# Shaping a minibinder against an Akkermansia methyltransferase-like protein

The starting design is a helical, 83-residue minibinder that rests against strands and loops of an MnmC-like methyltransferase domain-containing protein from Akkermansia.

Target sequence, possibly a single domain: MKPITKLASSTLPDGSVLDLWERDGFHFLLRDGVQTASSFSHGSNEAAAAMAAAPVKRANQPSFLLDGLGLGFTLFALMDQIRREKARFIVAEPCKPLIYWHKELMNQERPGFLHDPRVSVEFTPALQIARKNPKSFHAILSHSTHERMNLSVAEASDYFAALKQGGLLVITVARPDTRLSRTLQKAGFEVSTEAVPASHKGKKTAFHTVILGKKGRFVPFSAHQS

Starting binder: MSIREMLKELARELIEEAERRDGEENLLEILKRRIEEFVRRVGDEDVEEFLRELGFNLEISVIRNGQNGKALKRVIENKLEEL

The predicted pose of the binder on its target:
């Protein structure tokens, strides 16, 4: 059995502890001892990226906001789907140590993917970026399969405002979440859900849920009355 | 019995062991042995990969919390949510 190795640990400003562990080439990200990401299974990251990319593969300057970096699978898959030089991938990752760990401790086969000129890493929460950038993004992606996604109607509305017309909010969670779906509907999104395999190897043992919020031409009459 | 149903049954058994043997020095070893026996019996590569990750999370829990049955139960329950 290969040993488990802690590669890095950092105490974040909120007092939580972020740990990076490795075993047999697999990486695991833990916050206060609870796994938040794993390289063991990243099929839902690829599925979410593909769904976000598909409507805009032909756009001249496709623009994306990623809520967190995790172990980098969503960003990497999205960059693979969108090859345009003028594409922009804004990664909202408040945890500065995680960026350094990617550069110094991980991604040995793909050095420099965070240095791609299309990638901008911001050490700022995604919602703060969204609030400052109305009608700016073709898609916004958030992956939270190991923790509960808590999003208020006001926060969902901030994402709605940040999307271009026809833009897409792509939220990946472990299980169906009707409360989150209703929150997105109240913010003006046309909501659909899809079960996707958790495995990147085509296995069907475990599934995650992708909740898609489309900013279409259907805006609830009451959502923006003020 | 489907593989998914067999995995849910295994998880229930592991949770019962974690509750019954809370604090026992060999609790992690017992859980890992049961996982290994199950993997050999089923002989499915997908099952092996799924349970290997569970095994890792159980080991981390013991490193951080000791042989804490409640903490180990939580780890198993979180993994079950993927089924």

Helix 3 supplies most of the interface. Its Phe56, Ile60 and Ile63 cover a hydrophobic patch formed by the target's Ile4, Trp21, Phe28 and Leu30, with polar contacts alongside. Helix 1 and the end of helix 4 meet the target around Lys204 to Phe207.

All structures and outcomes here are computed predictions, and none has been checked by experiment. Each trial makes substitutions in the binder, working from the best design so far.

## Helix 3 and its flanking contacts

Q: In trial 1, is glutamine in place of Asp46, with methionine in place of Glu53, predicted to improve on the starting design?

A: No, it is a step backward. On helix 3, Asp46 lies against target Lys203, while Glu53 hydrogen-bonds to target Gln35 and Ser38 and touches Phe40. Methionine is poorly suited to those bonds, a possible cause, but the variant cannot be placed reliably, so its contacts are unknown.

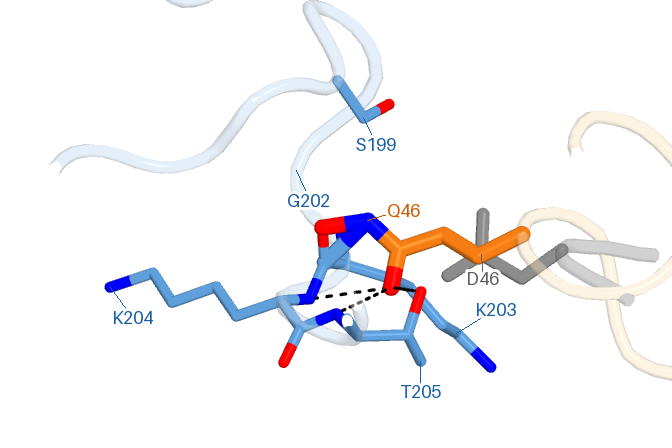
Glutamine in place of Asp46 near target Lys203 and Thr205, with the old side chain gray, the new one orange and target residues blue. Dashes in these pictures mark polar contacts in a single prediction; the text goes by what most predictions agree on, which may be fewer bonds.

Q: In trial 2, does alanine in place of Asp46, with leucine in place of both Glu53 and Phe56, compromise predicted binding?

A: Yes, it does, and no dependable binding arrangement emerges. Leucine lacks Glu53's polar tip and the ring that Phe56 lays against target Ile4 and Phe28. Either loss could matter, as could shortening Asp46.

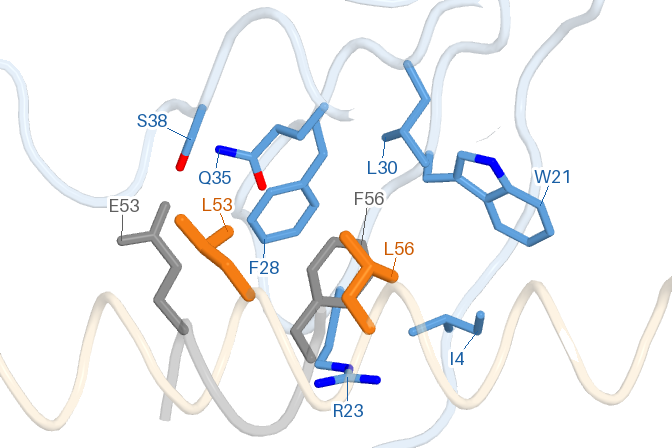
Leucine in place of Phe56 and Glu53, near target Ile4, Phe28, Gln35 and Ser38.

Q: Trial 3 puts proline in place of Leu7 and Leu83, and arginine in place of Glu49. Is the binder expected to stick better?

A: No, predicted binding worsens, and the binder's placement is uncertain. Arginine reverses the charge that pairs with target Lys201. Both leucines lie near target Thr205, and proline at position 7 may also distort helix 1.

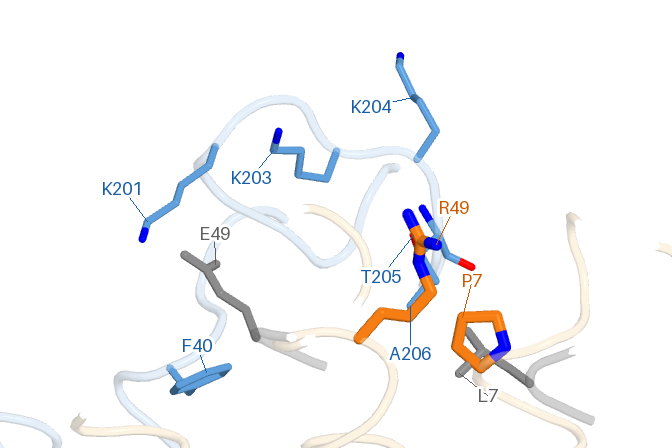
Arginine in place of Glu49 and proline in place of Leu7, overlaid on the earlier pose near target Lys201 and Thr205.

Q: In trial 4, what are lysine in place of Glu53 and leucine in place of Arg64 likely to do to binding?

A: They are predicted to diminish it. Lysine's charged tip cannot accept hydrogen bonds as glutamate does, and leucine cannot keep Arg64's salt bridge to target Asp19. Both explanations are inferences, since the new contacts are unresolved.

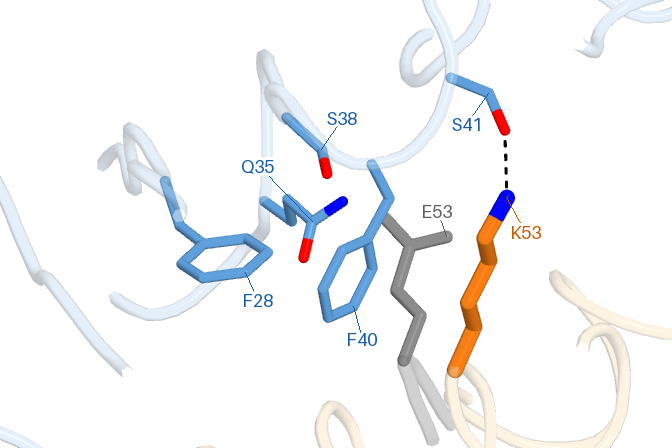
Lysine in place of Glu53, near target Gln35, Ser38 and Phe40.

Q: For trial 5, does predicted binding rise with methionine in place of Arg4 and arginine in place of Glu53?

A: No, it falls, leaving no trustworthy picture of the complex. Arg4, on helix 1, hydrogen-bonds to the target backbone at Lys204 and Thr205, which methionine's side chain cannot mimic. The longer, positive residue at 53 may also suit target Gln35 and Ser38 poorly.

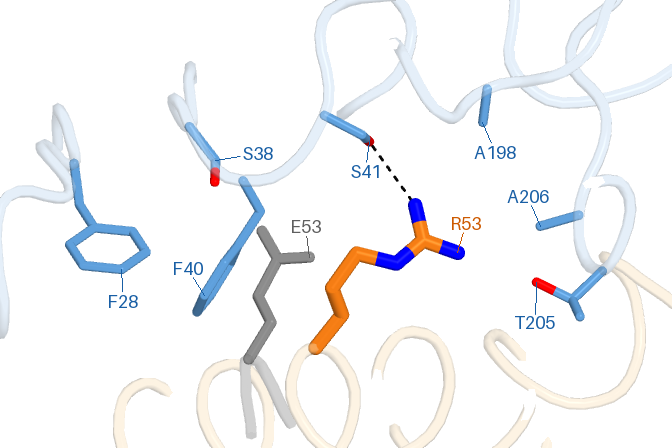
Arginine in place of Glu53, near target Phe28, Ser38 and Phe40.

Q: In trial 6, is lysine in place of Phe50, with arginine in place of Phe56, a predicted improvement?

A: No, it is a setback. These helix 3 rings cover target Ala206, Ile4 and Phe28. Burying charges there is probably costly, although where the variant sits is unclear.

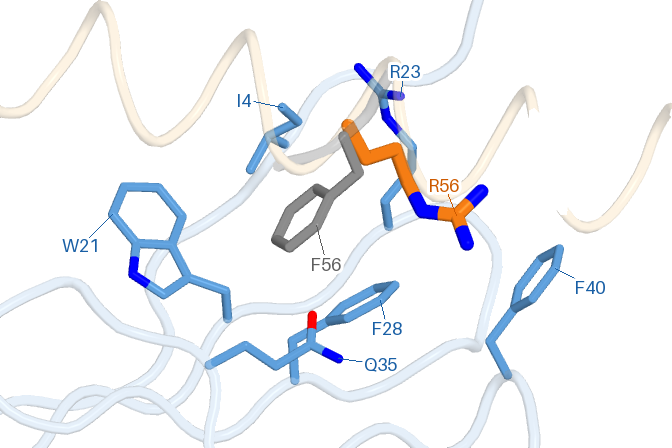
Arginine in place of Phe56, overlaid on the earlier pose near target Ile4, Arg23 and Phe28.

## Polar contacts on helices 3 and 4

Q: Trial 7 puts isoleucine in place of Asp46, lysine in place of Glu49 and alanine in place of Glu81. Does this compromise predicted binding?

A: Yes, it does. The original acids lie against the target's Lys203, Lys201 and Arg175, respectively. The variant has no reliable docking position, plausibly because it gives up charge complementarity with these basic loops.

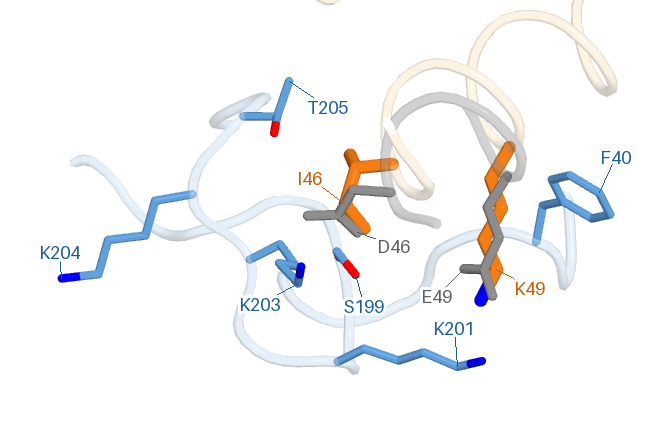
Isoleucine in place of Asp46 and lysine in place of Glu49, near target Lys201 and Lys203.

Q: Trial 8 puts histidine in place of Asp46, threonine in place of Asn57 and asparagine in place of Arg64. Is the binder expected to hold more tightly?

A: No, its predicted hold weakens. An acid beside target Lys203 disappears, threonine may miss Asn57's hydrogen bond to target Gln35, and asparagine cannot form a salt bridge with target Asp19. The structure is too uncertain to separate these possibilities.

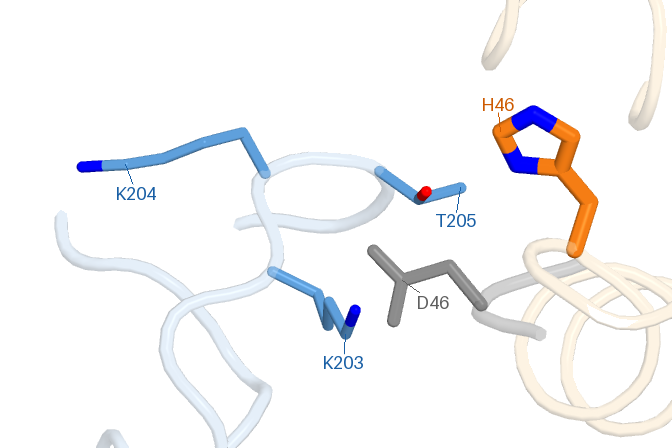
Histidine in place of Asp46, overlaid on the earlier pose near target Lys203, Lys204 and Thr205.

Q: In trial 9, what are serine in place of Glu82 and histidine in place of Leu83 likely to do?

A: They diminish predicted binding, and the binder's position becomes doubtful. Glu82 ends helix 4 with a backbone-to-backbone hydrogen bond to target Phe207, and Leu83 rests on target Thr205. Serine could keep a backbone bond, so the old contacts do not fully explain the result.

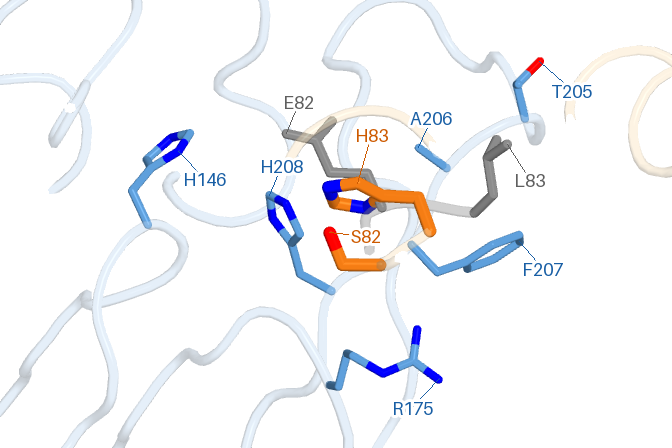
Serine in place of Glu82 and histidine in place of Leu83, overlaid on the earlier pose near target Thr205 and Phe207.

Q: For trial 10, does computed binding rise with tyrosine in place of Glu53?

A: No, it falls. This substitution alone leaves the binder without a convincing fit. The site beside target Gln35 and Ser38 seems to prefer a hydrogen-bonding carboxylate to a bulky ring, consistent with the earlier trials involving this position.

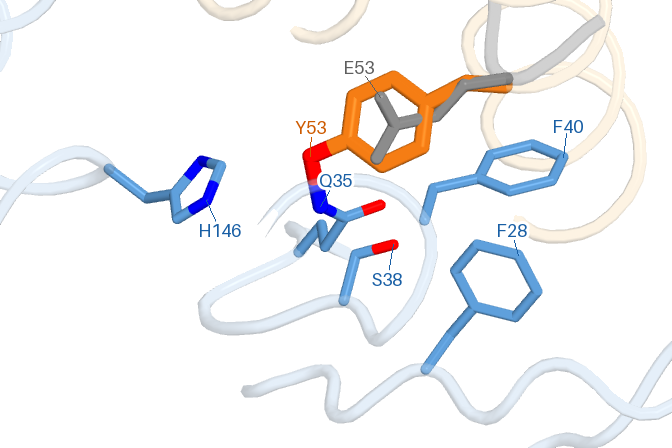
Tyrosine in place of Glu53, near target Gln35, Ser38 and Phe40.

## The aromatic face of helix 3 and its surroundings

Q: Trial 11 puts leucine in place of Phe50, glutamate in place of Phe56 and aspartate in place of Glu59. Is an improvement predicted?

A: No, it loses ground, and the starting design remains the best design so far. Leucine offers target Ala206 less surface, glutamate brings charge to the hydrophobic patch, and aspartate may fall short of Glu59's salt bridge to target Arg23. Without a dependable structure, these remain possibilities.

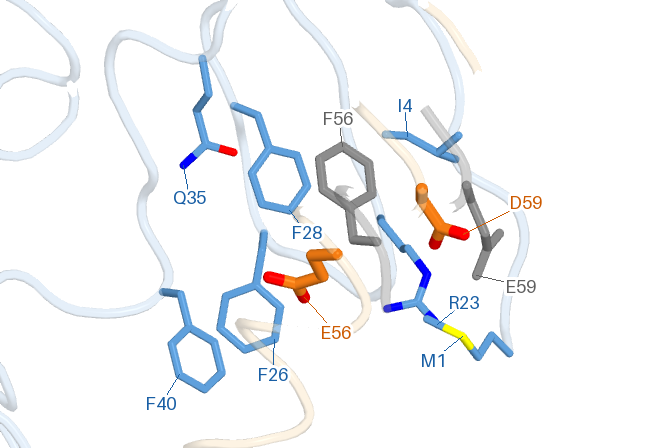
Glutamate in place of Phe56 and aspartate in place of Glu59, near target Ile4, Arg23 and Phe28.

Q: In trial 12, do tyrosine in place of Phe50 and methionine in place of Asn78 compromise predicted binding?

A: No, they improve it, and both are carried forward. Tyr50 keeps the contact with target Ala206 and adds Thr205. On helix 4, where Asn78 has no lasting partner, Met78 reaches target Val34 and His146. The extra packing probably helps, though neither substitution can be credited alone.

Elsewhere, binder Glu81 gains a salt bridge to target Arg175, and target Ile4 gains contact with binder Ile63 while losing it with Phe56.

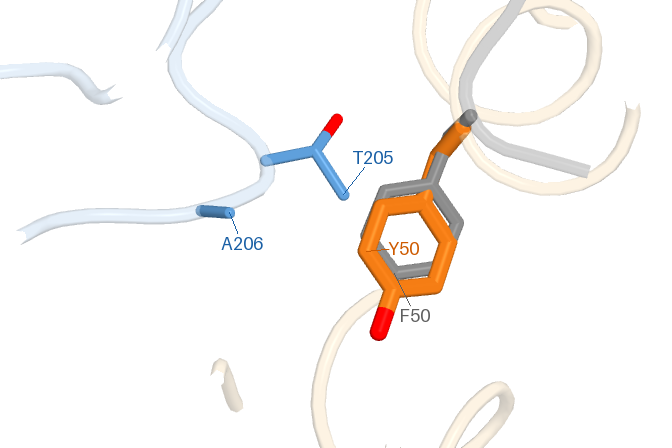
Tyrosine in place of Phe50, near target Thr205 and Ala206.

Q: Trial 13 puts tyrosine in place of Arg4, isoleucine in place of Val47 and tryptophan in place of Phe56. Is the binder expected to stick better?

A: Yes, predicted binding improves greatly, and all three are kept. Going into this trial, Phe56 rests against target Arg23, Phe28 and Phe40. The broader Trp56 retains these and adds target Phe26. Tyr4 gives up Arg4's contacts with target Lys204 and Phe207, while Ile47, like valine, only grazes target Thr205. Tryptophan is thus a plausible contributor, but its effect is not isolated.

Binder Glu53 also gains target Phe28, and binder Glu82 now touches and hydrogen-bonds to target His146. The recently gained Ile63 contact and Glu81 salt bridge disappear.

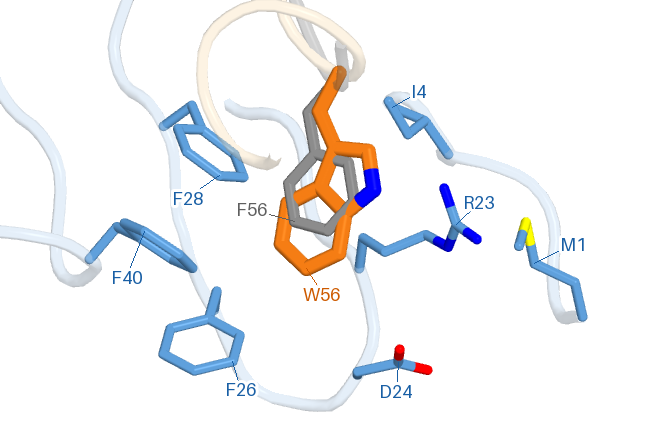
Tryptophan in place of Phe56, among target Arg23, Phe26, Phe28 and Phe40.

Q: In trial 14, what are phenylalanine in place of Trp56, methionine in place of Ile60 and glutamine in place of Leu83 likely to do?

A: They sharply diminish predicted binding, with no reliable placement. The smaller ring may cover the target's aromatic cluster less well, and flexible methionine may fit target Ile4 and Trp21 less snugly than isoleucine. Leu83 by now merely brushes target Thr205, making it a less obvious cause.

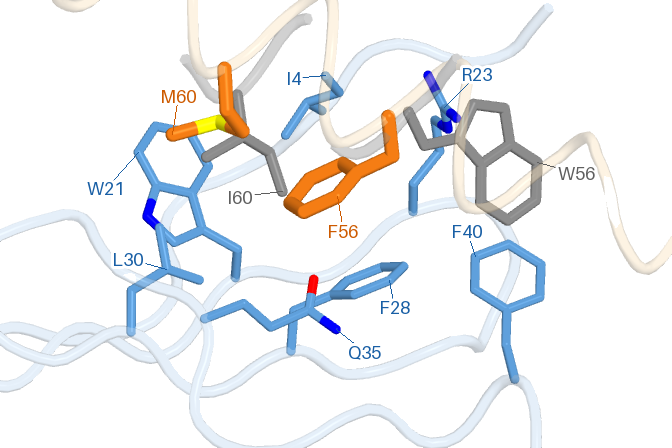
Phenylalanine in place of Trp56 and methionine in place of Ile60, near target Ile4, Trp21, Phe28 and Phe40.

Q: For trial 15, does predicted binding rise with tryptophan in place of Tyr50?

A: No, it falls steeply. Tyr50 sits against target Thr205 and Ala206, whereas Trp50 only skims Thr205. Binder Met78 also loses its packing against target His146, and binder Glu82 its hydrogen bonds to target Phe207 and His208. The larger ring probably fits this loop badly and unsettles helix 4.

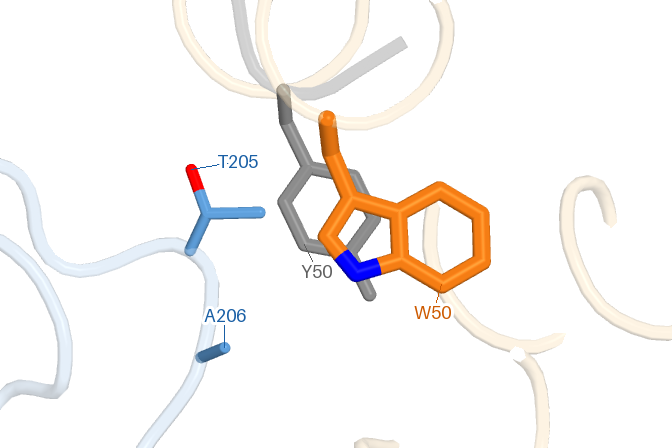
Tryptophan in place of Tyr50, near target Thr205 and Ala206.

Q: In trial 16, is methionine in place of Asn57 predicted to improve on the best design so far?

A: Yes, it is an improvement and is carried forward. Asn57's hydrogen bond to target Gln35 gives way to packing against target Phe28. Extending the nonpolar surface beside binder Trp56 appears to be worth more than that bond.

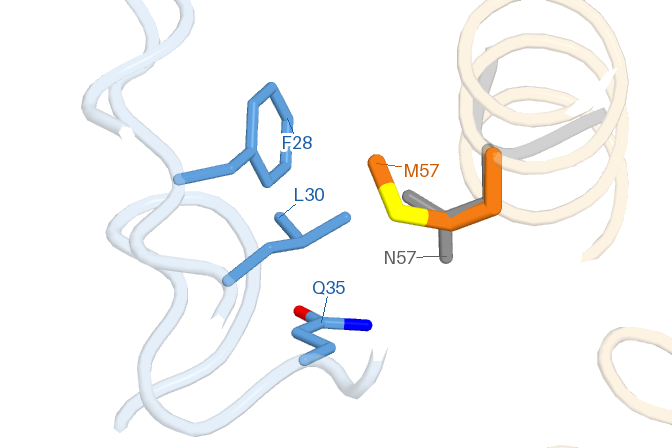
Methionine in place of Asn57, near target Phe28, Leu30 and Gln35.

Q: In trial 17, do phenylalanine in place of Glu53 and leucine in place of Trp56 compromise predicted binding?

A: Yes, severely, and the new contacts cannot be established. Glu53 already lies against target Phe28 and Phe40 while hydrogen-bonding to Ser38, a bond phenylalanine's ring cannot replace. Leucine probably also leaves much of Trp56's aromatic site uncovered.

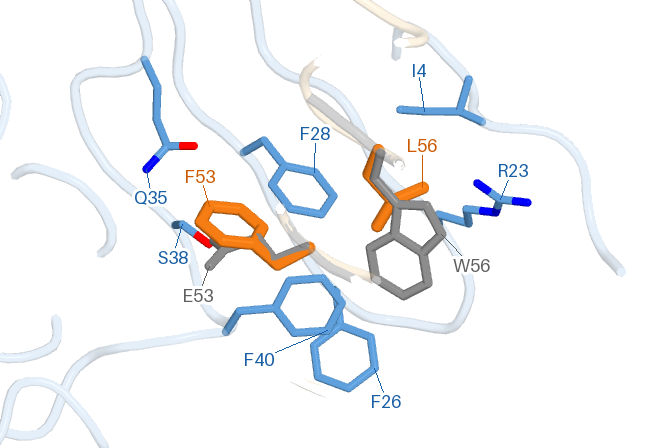
Leucine in place of Trp56 and phenylalanine in place of Glu53, near target Phe26, Phe28, Ser38 and Phe40.

## Helix 4 and the target's loops

Q: In trial 18, is glycine in place of Glu81 expected to make the binder stick better?

A: No, predicted binding is far worse. Glu81 leans on target Arg175, whereas Gly81 offers it only a backbone hydrogen bond. Binder Met78 and Glu82 lose their hydrogen bonds to target His146, and binder Ile60 loses target Leu30. Glycine's flexibility may loosen helix 4 and shift the wider interface.

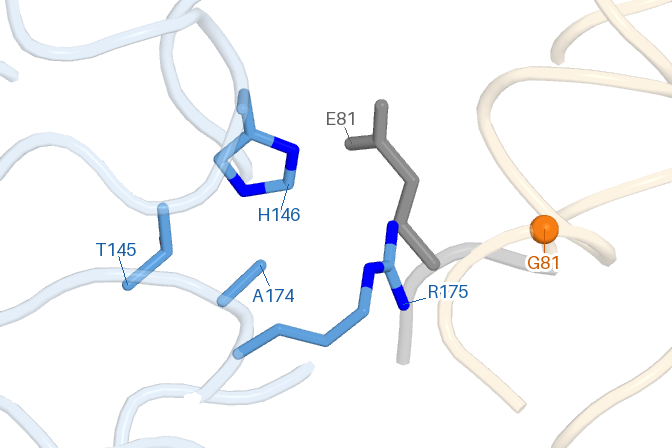
Glycine in place of Glu81, near target His146 and Arg175.

## The whole interface

The best design overall comes from trial 16. It carries Tyr4, Ile47, Tyr50, Trp56, Met57 and Met78, and is predicted to bind far better than the start, with a confidently modelled interface.

Final binder: MSIYEMLKELARELIEEAERRDGEENLLEILKRRIEEFVRRVGDEDIEEYLRELGWMLEISVIRNGQNGKALKRVIEMKLEEL

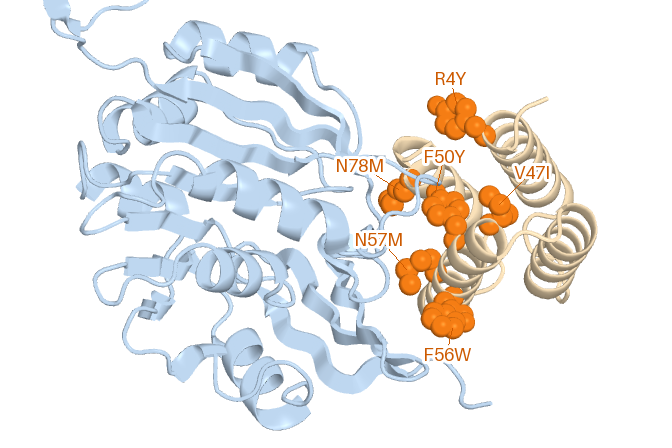
The final complex, with the target pale blue, the binder pale orange and side chains that differ from the start as orange spheres.

The predictions favor a broad nonpolar face on helix 3: tryptophan at 56 against target Arg23, Phe26, Phe28 and Phe40, methionine at 57 against target Phe28, and isoleucines at 60 and 63 over target Trp21. Within that face they favor glutamate at 53, bonded to target Ser38. Every variant replacing it fares worse, although only tyrosine is tested alone. Tyrosine at 50 suits the target loop at Thr205 and Ala206.

Around this core, the favored design keeps acids at 46, 49 and 59, paired with target Lys203, Lys201 and Arg23. Helix 4 provides another anchor, with methionine at 78 on target Val34 and His146, glutamate at 81 on target Arg175, and glutamate at 82 hydrogen-bonded to target His146, Phe207 and His208.

The clearest things to avoid, according to the predictions, are tryptophan at 50, tyrosine at 53 and glycine at 81. Combined substitutions also argue, less directly, against smaller or charged side chains at 56 and positive charge at 49.